Substitutions in a minibinder against an Escherichia coli protein

The target is a protein from Escherichia coli: MASATSENTSSTKNEAQTVLSERSLKAEQRGMEIMDDMQYARLALFSGDTGAADKLINRAEDLLKSDDKTWETVVRKDKKTPQEGDVYIIINSSLMLSEDFTVTPEKQKAIDEANKKLDKGDKKGAIDVLHLAGIDISETQWLMPLKQTQKKVNSAQKLMSEGKYYEANLALKGAEDGVITDTVSLNEGD

The starting binder is: RRVIVIPIPYFASDEDLLQIAIRAFLKFLNYIRRTGSDDEEELLERFQAWLQAEIEEYRRRRR

The predicted pose of the binder on its target:
Amino acid sequence: MASATSENTSSTKNEAQTVLSERSLKAEQRGMEIMDDMQYARLALFSGDTGAADKLINRAEDLLKSDDKTWETVVRKDKKTPQEGDVYIIINSSLMLSEDFTVTPEKQKAIDEANKKLDKGDKKGAIDVLHLAGIDISETQWLMPLKQTQKKVNSAQKLMSEGKYYEANLALKGAEDGVITDTVSLNEGD
Amino acid sequence: RRVIVIPIPYFASDEDLLQIAIRAFLKFLNYIRRTGSDDEEELLERFQAWLQAEIEEYRRRRR
Repeated sequence: MASATSENTSSTKNEAQTVLSERSLKAEQRGMEIMDDMQYARLALFSGDTGAADKLINRAEDLLKSDDKTWETVVRKDKKTPQEGDVYIIINSSLMLSEDFTVTPEKQKAIDEANKKLDKGDKKGAIDVLHLAGIDISETQWLMPLKQTQKKVNSAQKLMSEGKYYEANLALKGAEDGVITDTVSLNEGD
Repeated sequence: RRVIVIPIPYFASDEDLLQIAIRAFLKFLNYIRRTGSDDEEELLERFQAWLQAEIEEYRRRRR
């Protein structure tokens, strides 16, 4: 009970970082849900289940209409979109590991050394040691063009209401095809 | 050469990614030392499982 004062100051900073992390995680999950809804809507159309497809397309549109402030934490401002006034948002990130998965004394030493360097806060040294041992680490992000996707989903909704299911499927494919990837190696990302 | 691709939160720092990878590799090395396995497909499956577990623990701590 007596030690709470120091934690309050640290808690205020951690709470701000936690709120930003929660917004970012929520926005990422929403982007993934939109992509899932479009994918499953296309499967439903392929199977002739137009009722299920309609529900999924409508849910995707509702998620896309969400508060612009939710998207602000996941915008890639440095990445140019095909349409002016659009932005890429991060909908998924992946760790990529390139390695031959053989065990050698050299590799064991490298992993142990990288661990020690990381414990000391020497992030760059750890990356270098792993790279020299043939372990390459990179991060890939999936980027969705927000306005372009909204436009394609709105087109799909209209086409569904007109009974043009083949064309609605093509609009959803067009939305899926707008997603790009961006990969950055940790070695190069000082 | 094998490439593993596995989802992570986009806000994970480079230090977080390194820690996750190193922890999975340490479990991988301990398994091979303990068992002597040279079955590449088994080893890859196990490494992916350890890596996934480390990532899920990371996500849990960030909720």

All structures and binding effects described here are computed predictions, and none has been measured.

The first trial makes I4V and L18E in the starting binder. Its strand residue I4 pairs with target L97 and touches F101, while L18, in the first helix, lies against target L118, K123, I127 and L186. The changes seem to hurt predicted binding badly. No reliable pose emerges, possibly because a charge suits the largely nonpolar surroundings of L18 poorly in this design. The starting binder remains the parent, the best design so far.

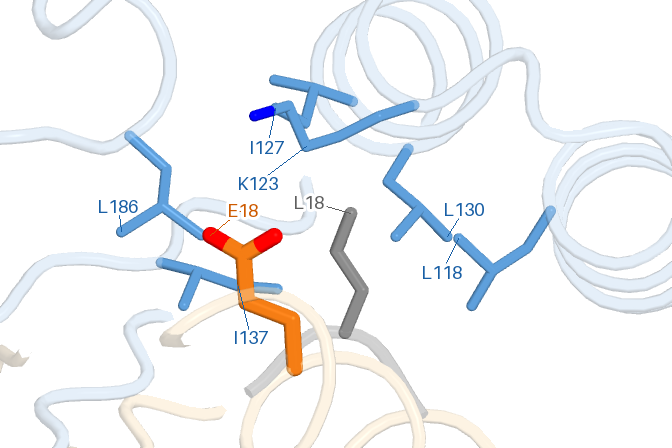
L18E, overlaid on the earlier pose, with the old side chain gray, the new one orange and target residues including L118, K123, I127 and L186 blue. In every panel, a dashed line is a polar contact in that particular model; the text counts only contacts that most of the models share.

The second trial combines Y10G and N30D. Binder loop residue Y10 hydrogen bonds to target S24 and T73 and touches V74 and I90; helical N30 has no lasting contact. The modelled complex is likely tighter than the parent's, and both substitutions are kept. The pose shifts, the G10 backbone bonds to target E28, and D30 grazes target Q108 and I111. Glycine may let the loop settle differently, though its effect is not isolated.

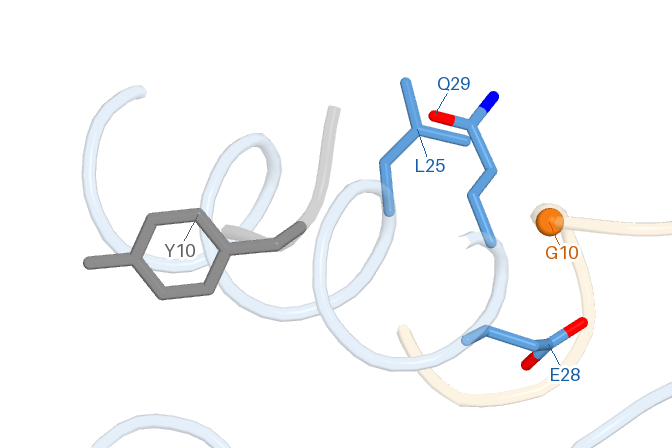
Y10G near target L25, E28 and Q29, with the old binder overlaid on the new pose.

The third trial makes I8Q and I55M. Just past the binder's strand, I8 forms a backbone bond with target S93 and rests against S93, S94 and L95; I55, in the second helix, has no stable contact. The prediction is a much worse binder. Q8 keeps the backbone bond but loses the packing, and M55 stays off the target. Polar glutamine probably covers L95 less well.

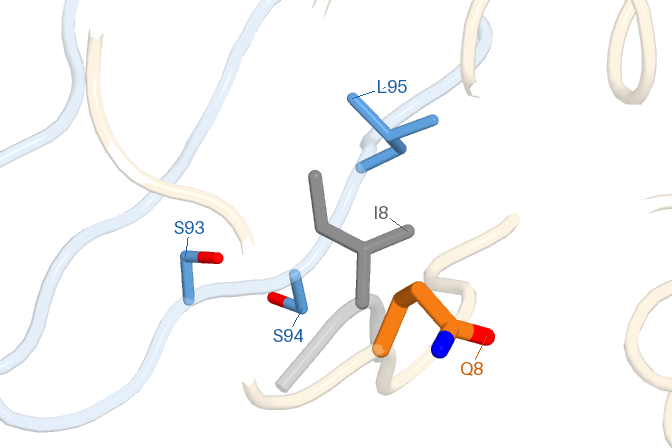
I8Q beside target S93, S94 and L95.

The fourth trial pairs I8N, at the same position, with I22V, where the binder's first helix meets target L95, L118 and K123. If these are made, the binder is expected to bind far less well. The pose moves, N8 loses the backbone bond to target S93, and V22 touches target N115 and L118. Loss of nonpolar bulk at either position could be responsible.

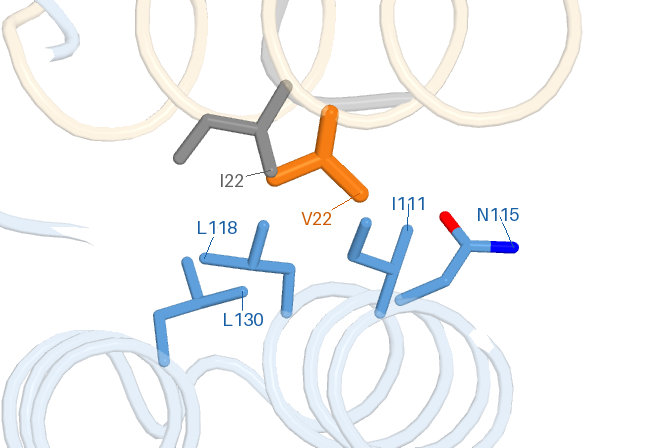
I22V near target I111, N115, L118 and L130, with the old binder overlaid on the new pose.

The fifth trial makes R1F and Y58F. Binder R1 forms a salt bridge with target D136 and hydrogen bonds to S98 and G134, while Y58 bonds to target S21. This form is predicted to perform worse than the parent. F1 merely leans on target S98, and F58 loses contact. Neither phenylalanine side chain can hydrogen bond, which plausibly explains the decline.

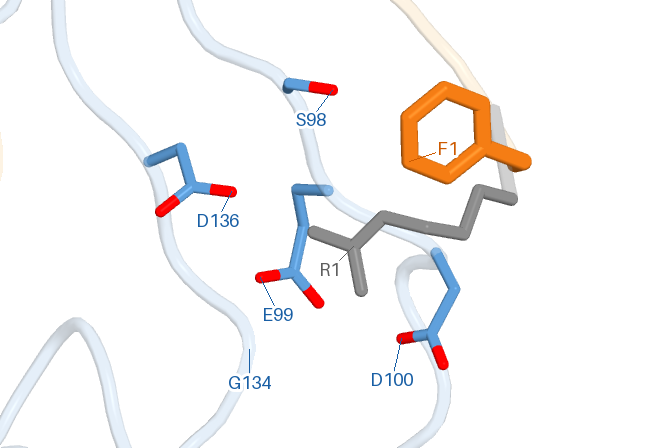
R1F among target S98, E99, G134 and D136.

The sixth trial combines I8V, beside target S93 to L95, with L29A, where the binder's helix covers target F101, I111 and I135. The changes seem to weaken predicted binding greatly. V8 retains its neighbours, but in a shifted pose A29 touches target V103 and Q108 instead. Alanine is probably too small for the hydrophobic patch, although valine may also cost something.

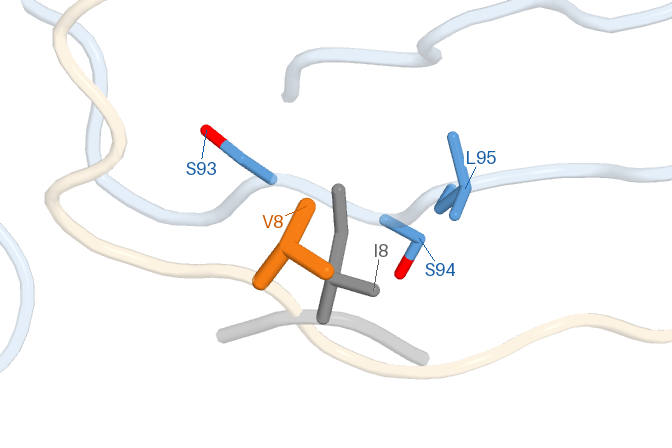
I8V beside target S93, S94 and L95.

The seventh trial makes F25M and R33Y in the first helix. Binder F25 lies against target L95, M96, L97 and I137. R33 forms a salt bridge with target E99 but also sits near positively charged K107. The computed complex is likely tighter, and this design becomes the parent. M25 keeps most of the nonpolar contacts, while Y33 hydrogen bonds to target E99 and touches V103, K107 and I111. Tyrosine may help by removing repulsion while still engaging E99, though methionine could contribute too.

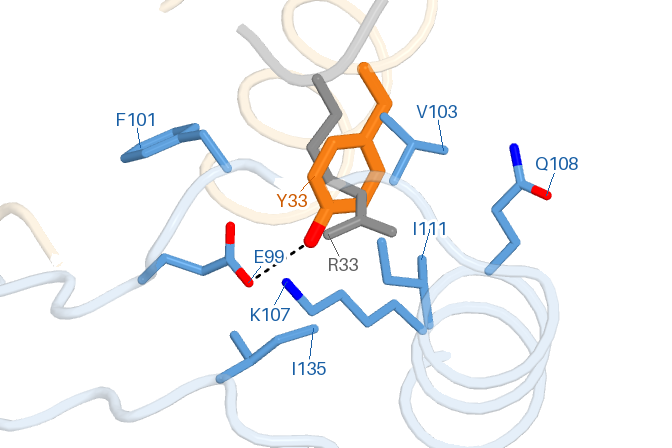
R33Y among target E99, V103, K107 and I111.

The eighth trial makes G10S and R63I. The backbone of binder G10 bonds to target E28, and terminal R63 only brushes target N14. The result is a far worse predicted binder. S10 adds a hydrogen bond to E28, yet binder A12 and S13 lose touch with target Q141 and V74, and I63 is free of the target. The loop may need a backbone shape that glycine adopts most easily.

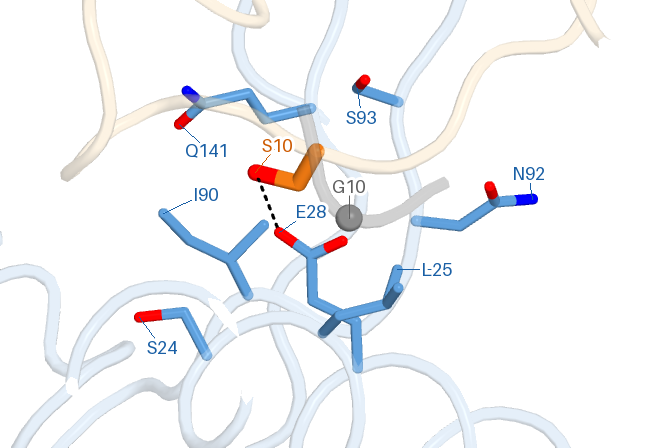
G10S near target S24, L25, E28 and S93.

The ninth trial combines P7A and A21M. Binder P7 ends the strand, grazing target S93 and S94, and helical A21 just reaches target L95. With these substitutions, the binder is expected to bind less well. M21 gains packing against L95, but binder R1 and I8 lose hydrogen bonds to target S98 and S93. Losing proline's rigidity or adding methionine's bulk may disturb the strand.

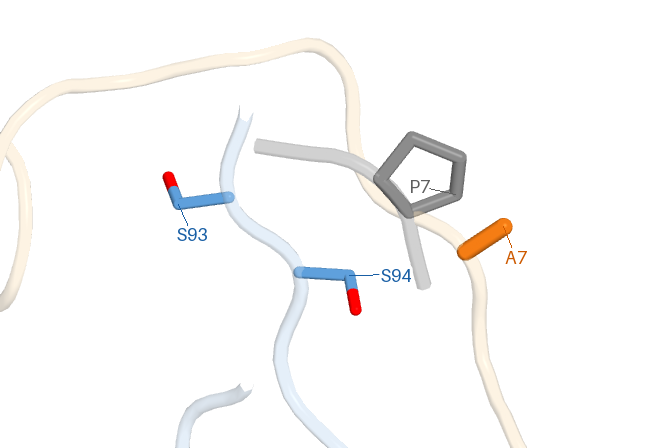
P7A beside target S93 and S94.

The tenth trial makes E15D and R23P in the first helix. Binder E15 forms a salt bridge with target K123, while R23 forms one with target D119 and touches L118. This form performs far worse than the parent in the prediction. D15 keeps its bridge, P23 has none, and the pose shifts. Proline probably also distorts the helix, since it lacks a backbone amide hydrogen.

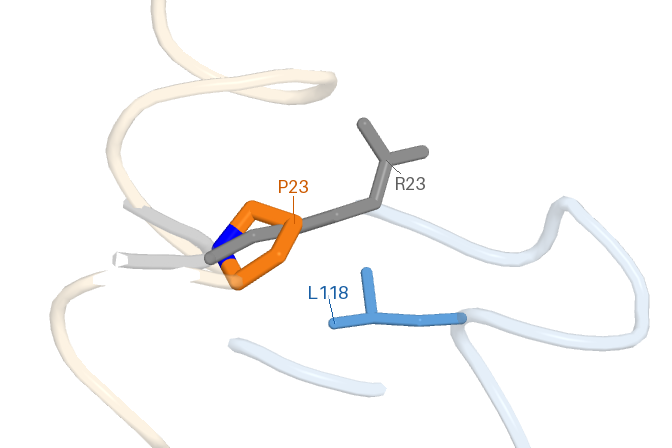
R23P beside target L118, with the old binder overlaid on the new pose.

The eleventh trial pairs V5T with I8V. Binder strand residue V5 rests on target M96, and I8 on target S93 to L95. The changes seem to hurt modelled binding. Both new residues keep those neighbours, though binder A12 and S13 lose contacts. Slightly less hydrophobic surface may matter, but the contacts offer no clear explanation.

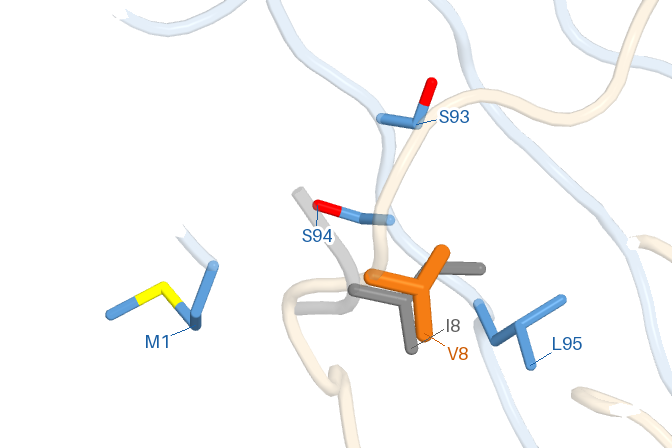
I8V beside target S93, S94 and L95.

The twelfth trial makes R23V and Y58L. Binder R23 bridges to target D119, and Y58 now only skims target Q17. The predicted complex is likely looser than the parent's. V23 still touches target L118 but cannot pair with D119, and L58 makes no lasting contact. The missing charge is a plausible cause.

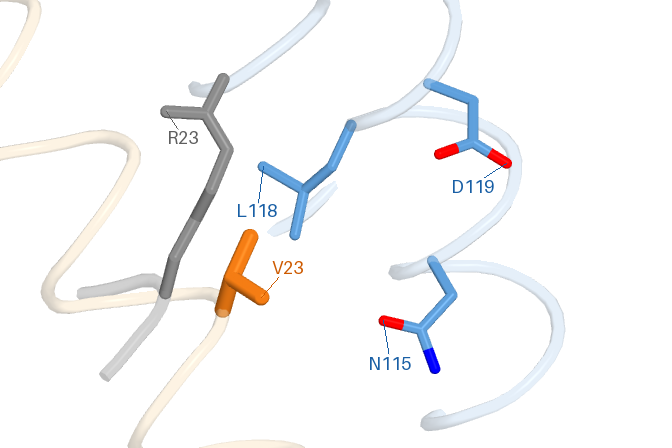
R23V near target N115, L118 and D119.

The thirteenth trial combines F11L and E40A. Binder loop residue F11 has only glancing contact with target E28 and S93, and E40, in the second helix, has none that persists. The prediction is a better binder, and both substitutions carry forward. L11 settles against target S94, L95 and E139, while A40 meets target F101. Leucine may fit where the ring could not, and alanine may suit F101 better than a charge does.

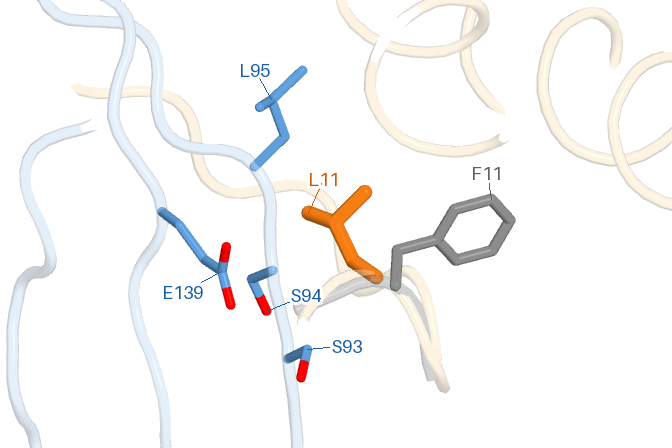
F11L among target S93, S94, L95 and E139.

The fourteenth trial makes R23L and I32K. Binder R23 still bridges to target D119, and I32, further along the helix, lightly touches target F101. If these are made, the binder is expected to bind much more weakly. L23 loses the bridge, K32 lies against F101, and binder L11 loses target S94. Removing a paired charge and placing another beside an aromatic ring could both be costly.

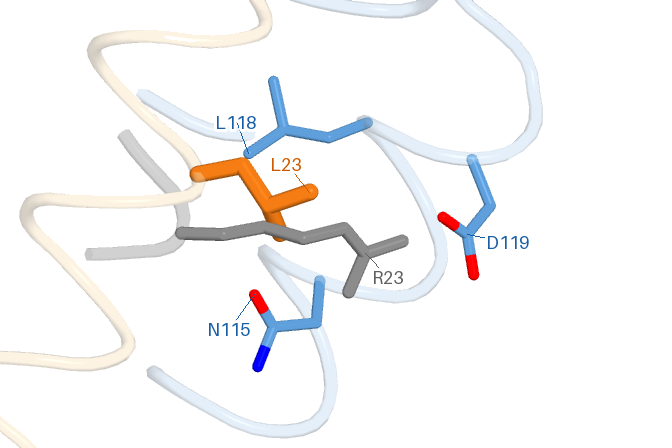
R23L near target N115, L118 and D119.

The fifteenth trial pairs I4V with Q19I. Binder I4 touches target L97 and F101, and helical Q19 hydrogen bonds to the backbone of target L118. This form is predicted to perform on a par with the parent, which is retained. V4 keeps the strand pairing and the F101 contact, while I19 trades its bond for contact with target K123. Small gains and losses may cancel.

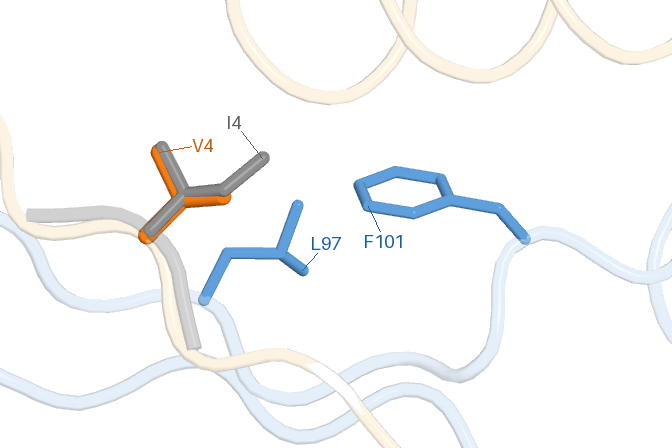
I4V beside target L97 and F101.

The sixteenth trial repeats I4V and L18E in the current parent. Binder I4 touches target L97 and F101, and L18 touches target K123 and L186. The changes seem to do little to predicted binding, and the parent stands. V4 stays paired, while E18 takes over the salt bridge to K123 from binder E15, despite nearby target E139. The contrast with the first trial may arise because position 18 no longer lies against target L118 and I127.

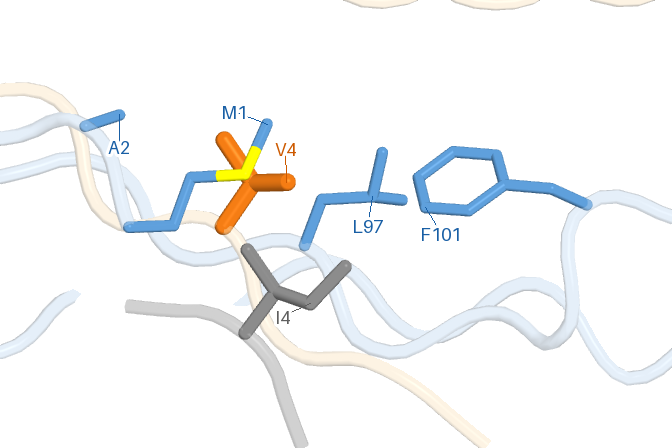
I4V near target L97 and F101.

The seventeenth trial makes P9W and L26S. Binder loop residue P9 brushes target L25, E28 and S93, while helical L26 lies against target I111, A114 and L130. The modelled complex is likely far looser. W9 reaches target M32 and N92 in a shifted pose, binder G10 loses its bond to target E28, and S26 scarcely meets I111. A displaced loop and an uncovered hydrophobic patch are both plausible causes.

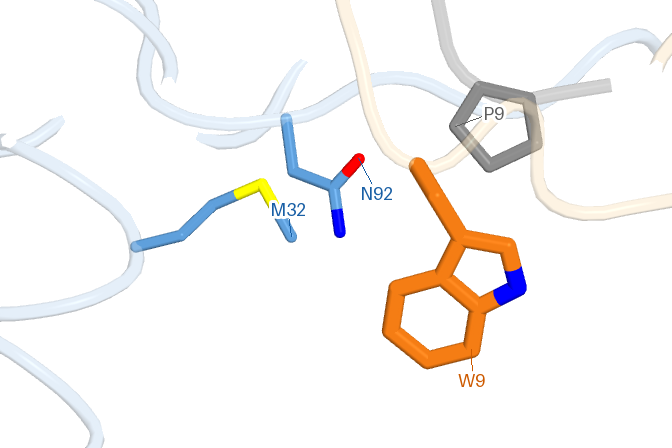
P9W near target M32 and N92, with the old binder overlaid on the new pose.

The eighteenth trial combines L11Y and E15W. Binder L11 nestles against target S94, L95 and E139, and E15 bridges to target K123. The prediction is a much worse binder. Y11 loses steady contact, and W15 touches K123 without pairing charges. Like the earlier phenylalanine, tyrosine may be too bulky at position 11, though the lost bridge could also matter.

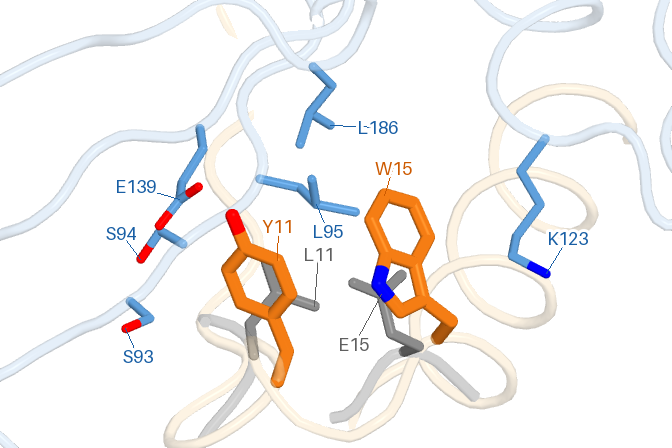
L11Y and E15W near target S94, L95, K123 and E139.

The best design comes from the thirteenth trial and carries Y10G, F11L, F25M, N30D, R33Y and E40A. It is predicted to bind far better than the starting binder, with a confidently modelled interface: RRVIVIPIPGLASDEDLLQIAIRAMLKFLDYIYRTGSDDAEELLERFQAWLQAEIEEYRRRRR

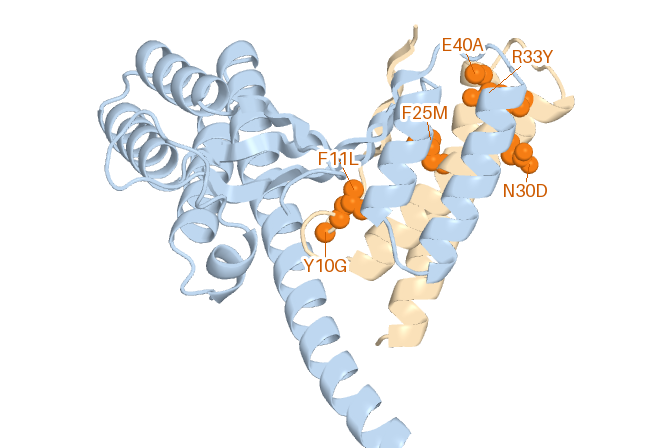
The final complex, with the target pale blue, the binder pale orange and the side chains that differ from the start as orange spheres.

Since every trial changes two residues, preferences at single positions remain inferences. The predictions favor a binder strand whose backbone at positions 2, 4, 6 and 8 pairs with target E99, L97, L95 and S93, with isoleucine at 8 and either isoleucine or valine at 4. The following loop does best with proline at 9, glycine at 10 and leucine at 11. The first helix should present nonpolar side chains at 22, 25, 26 and 29 to the target surface around L95, L97, F101, I111 and L118, with tyrosine at 33 reaching target E99. Alanine at 40 sits against target F101.

Around this core, the favored designs match binder R1 to target D136, binder R23 to target D119, and a binder acid to target K123. The predictions argue against losing these charge pairs, putting polar residues at 8, shrinking 26 or 29, and introducing aromatic rings at 9 to 11, proline within the first helix or lysine at 32.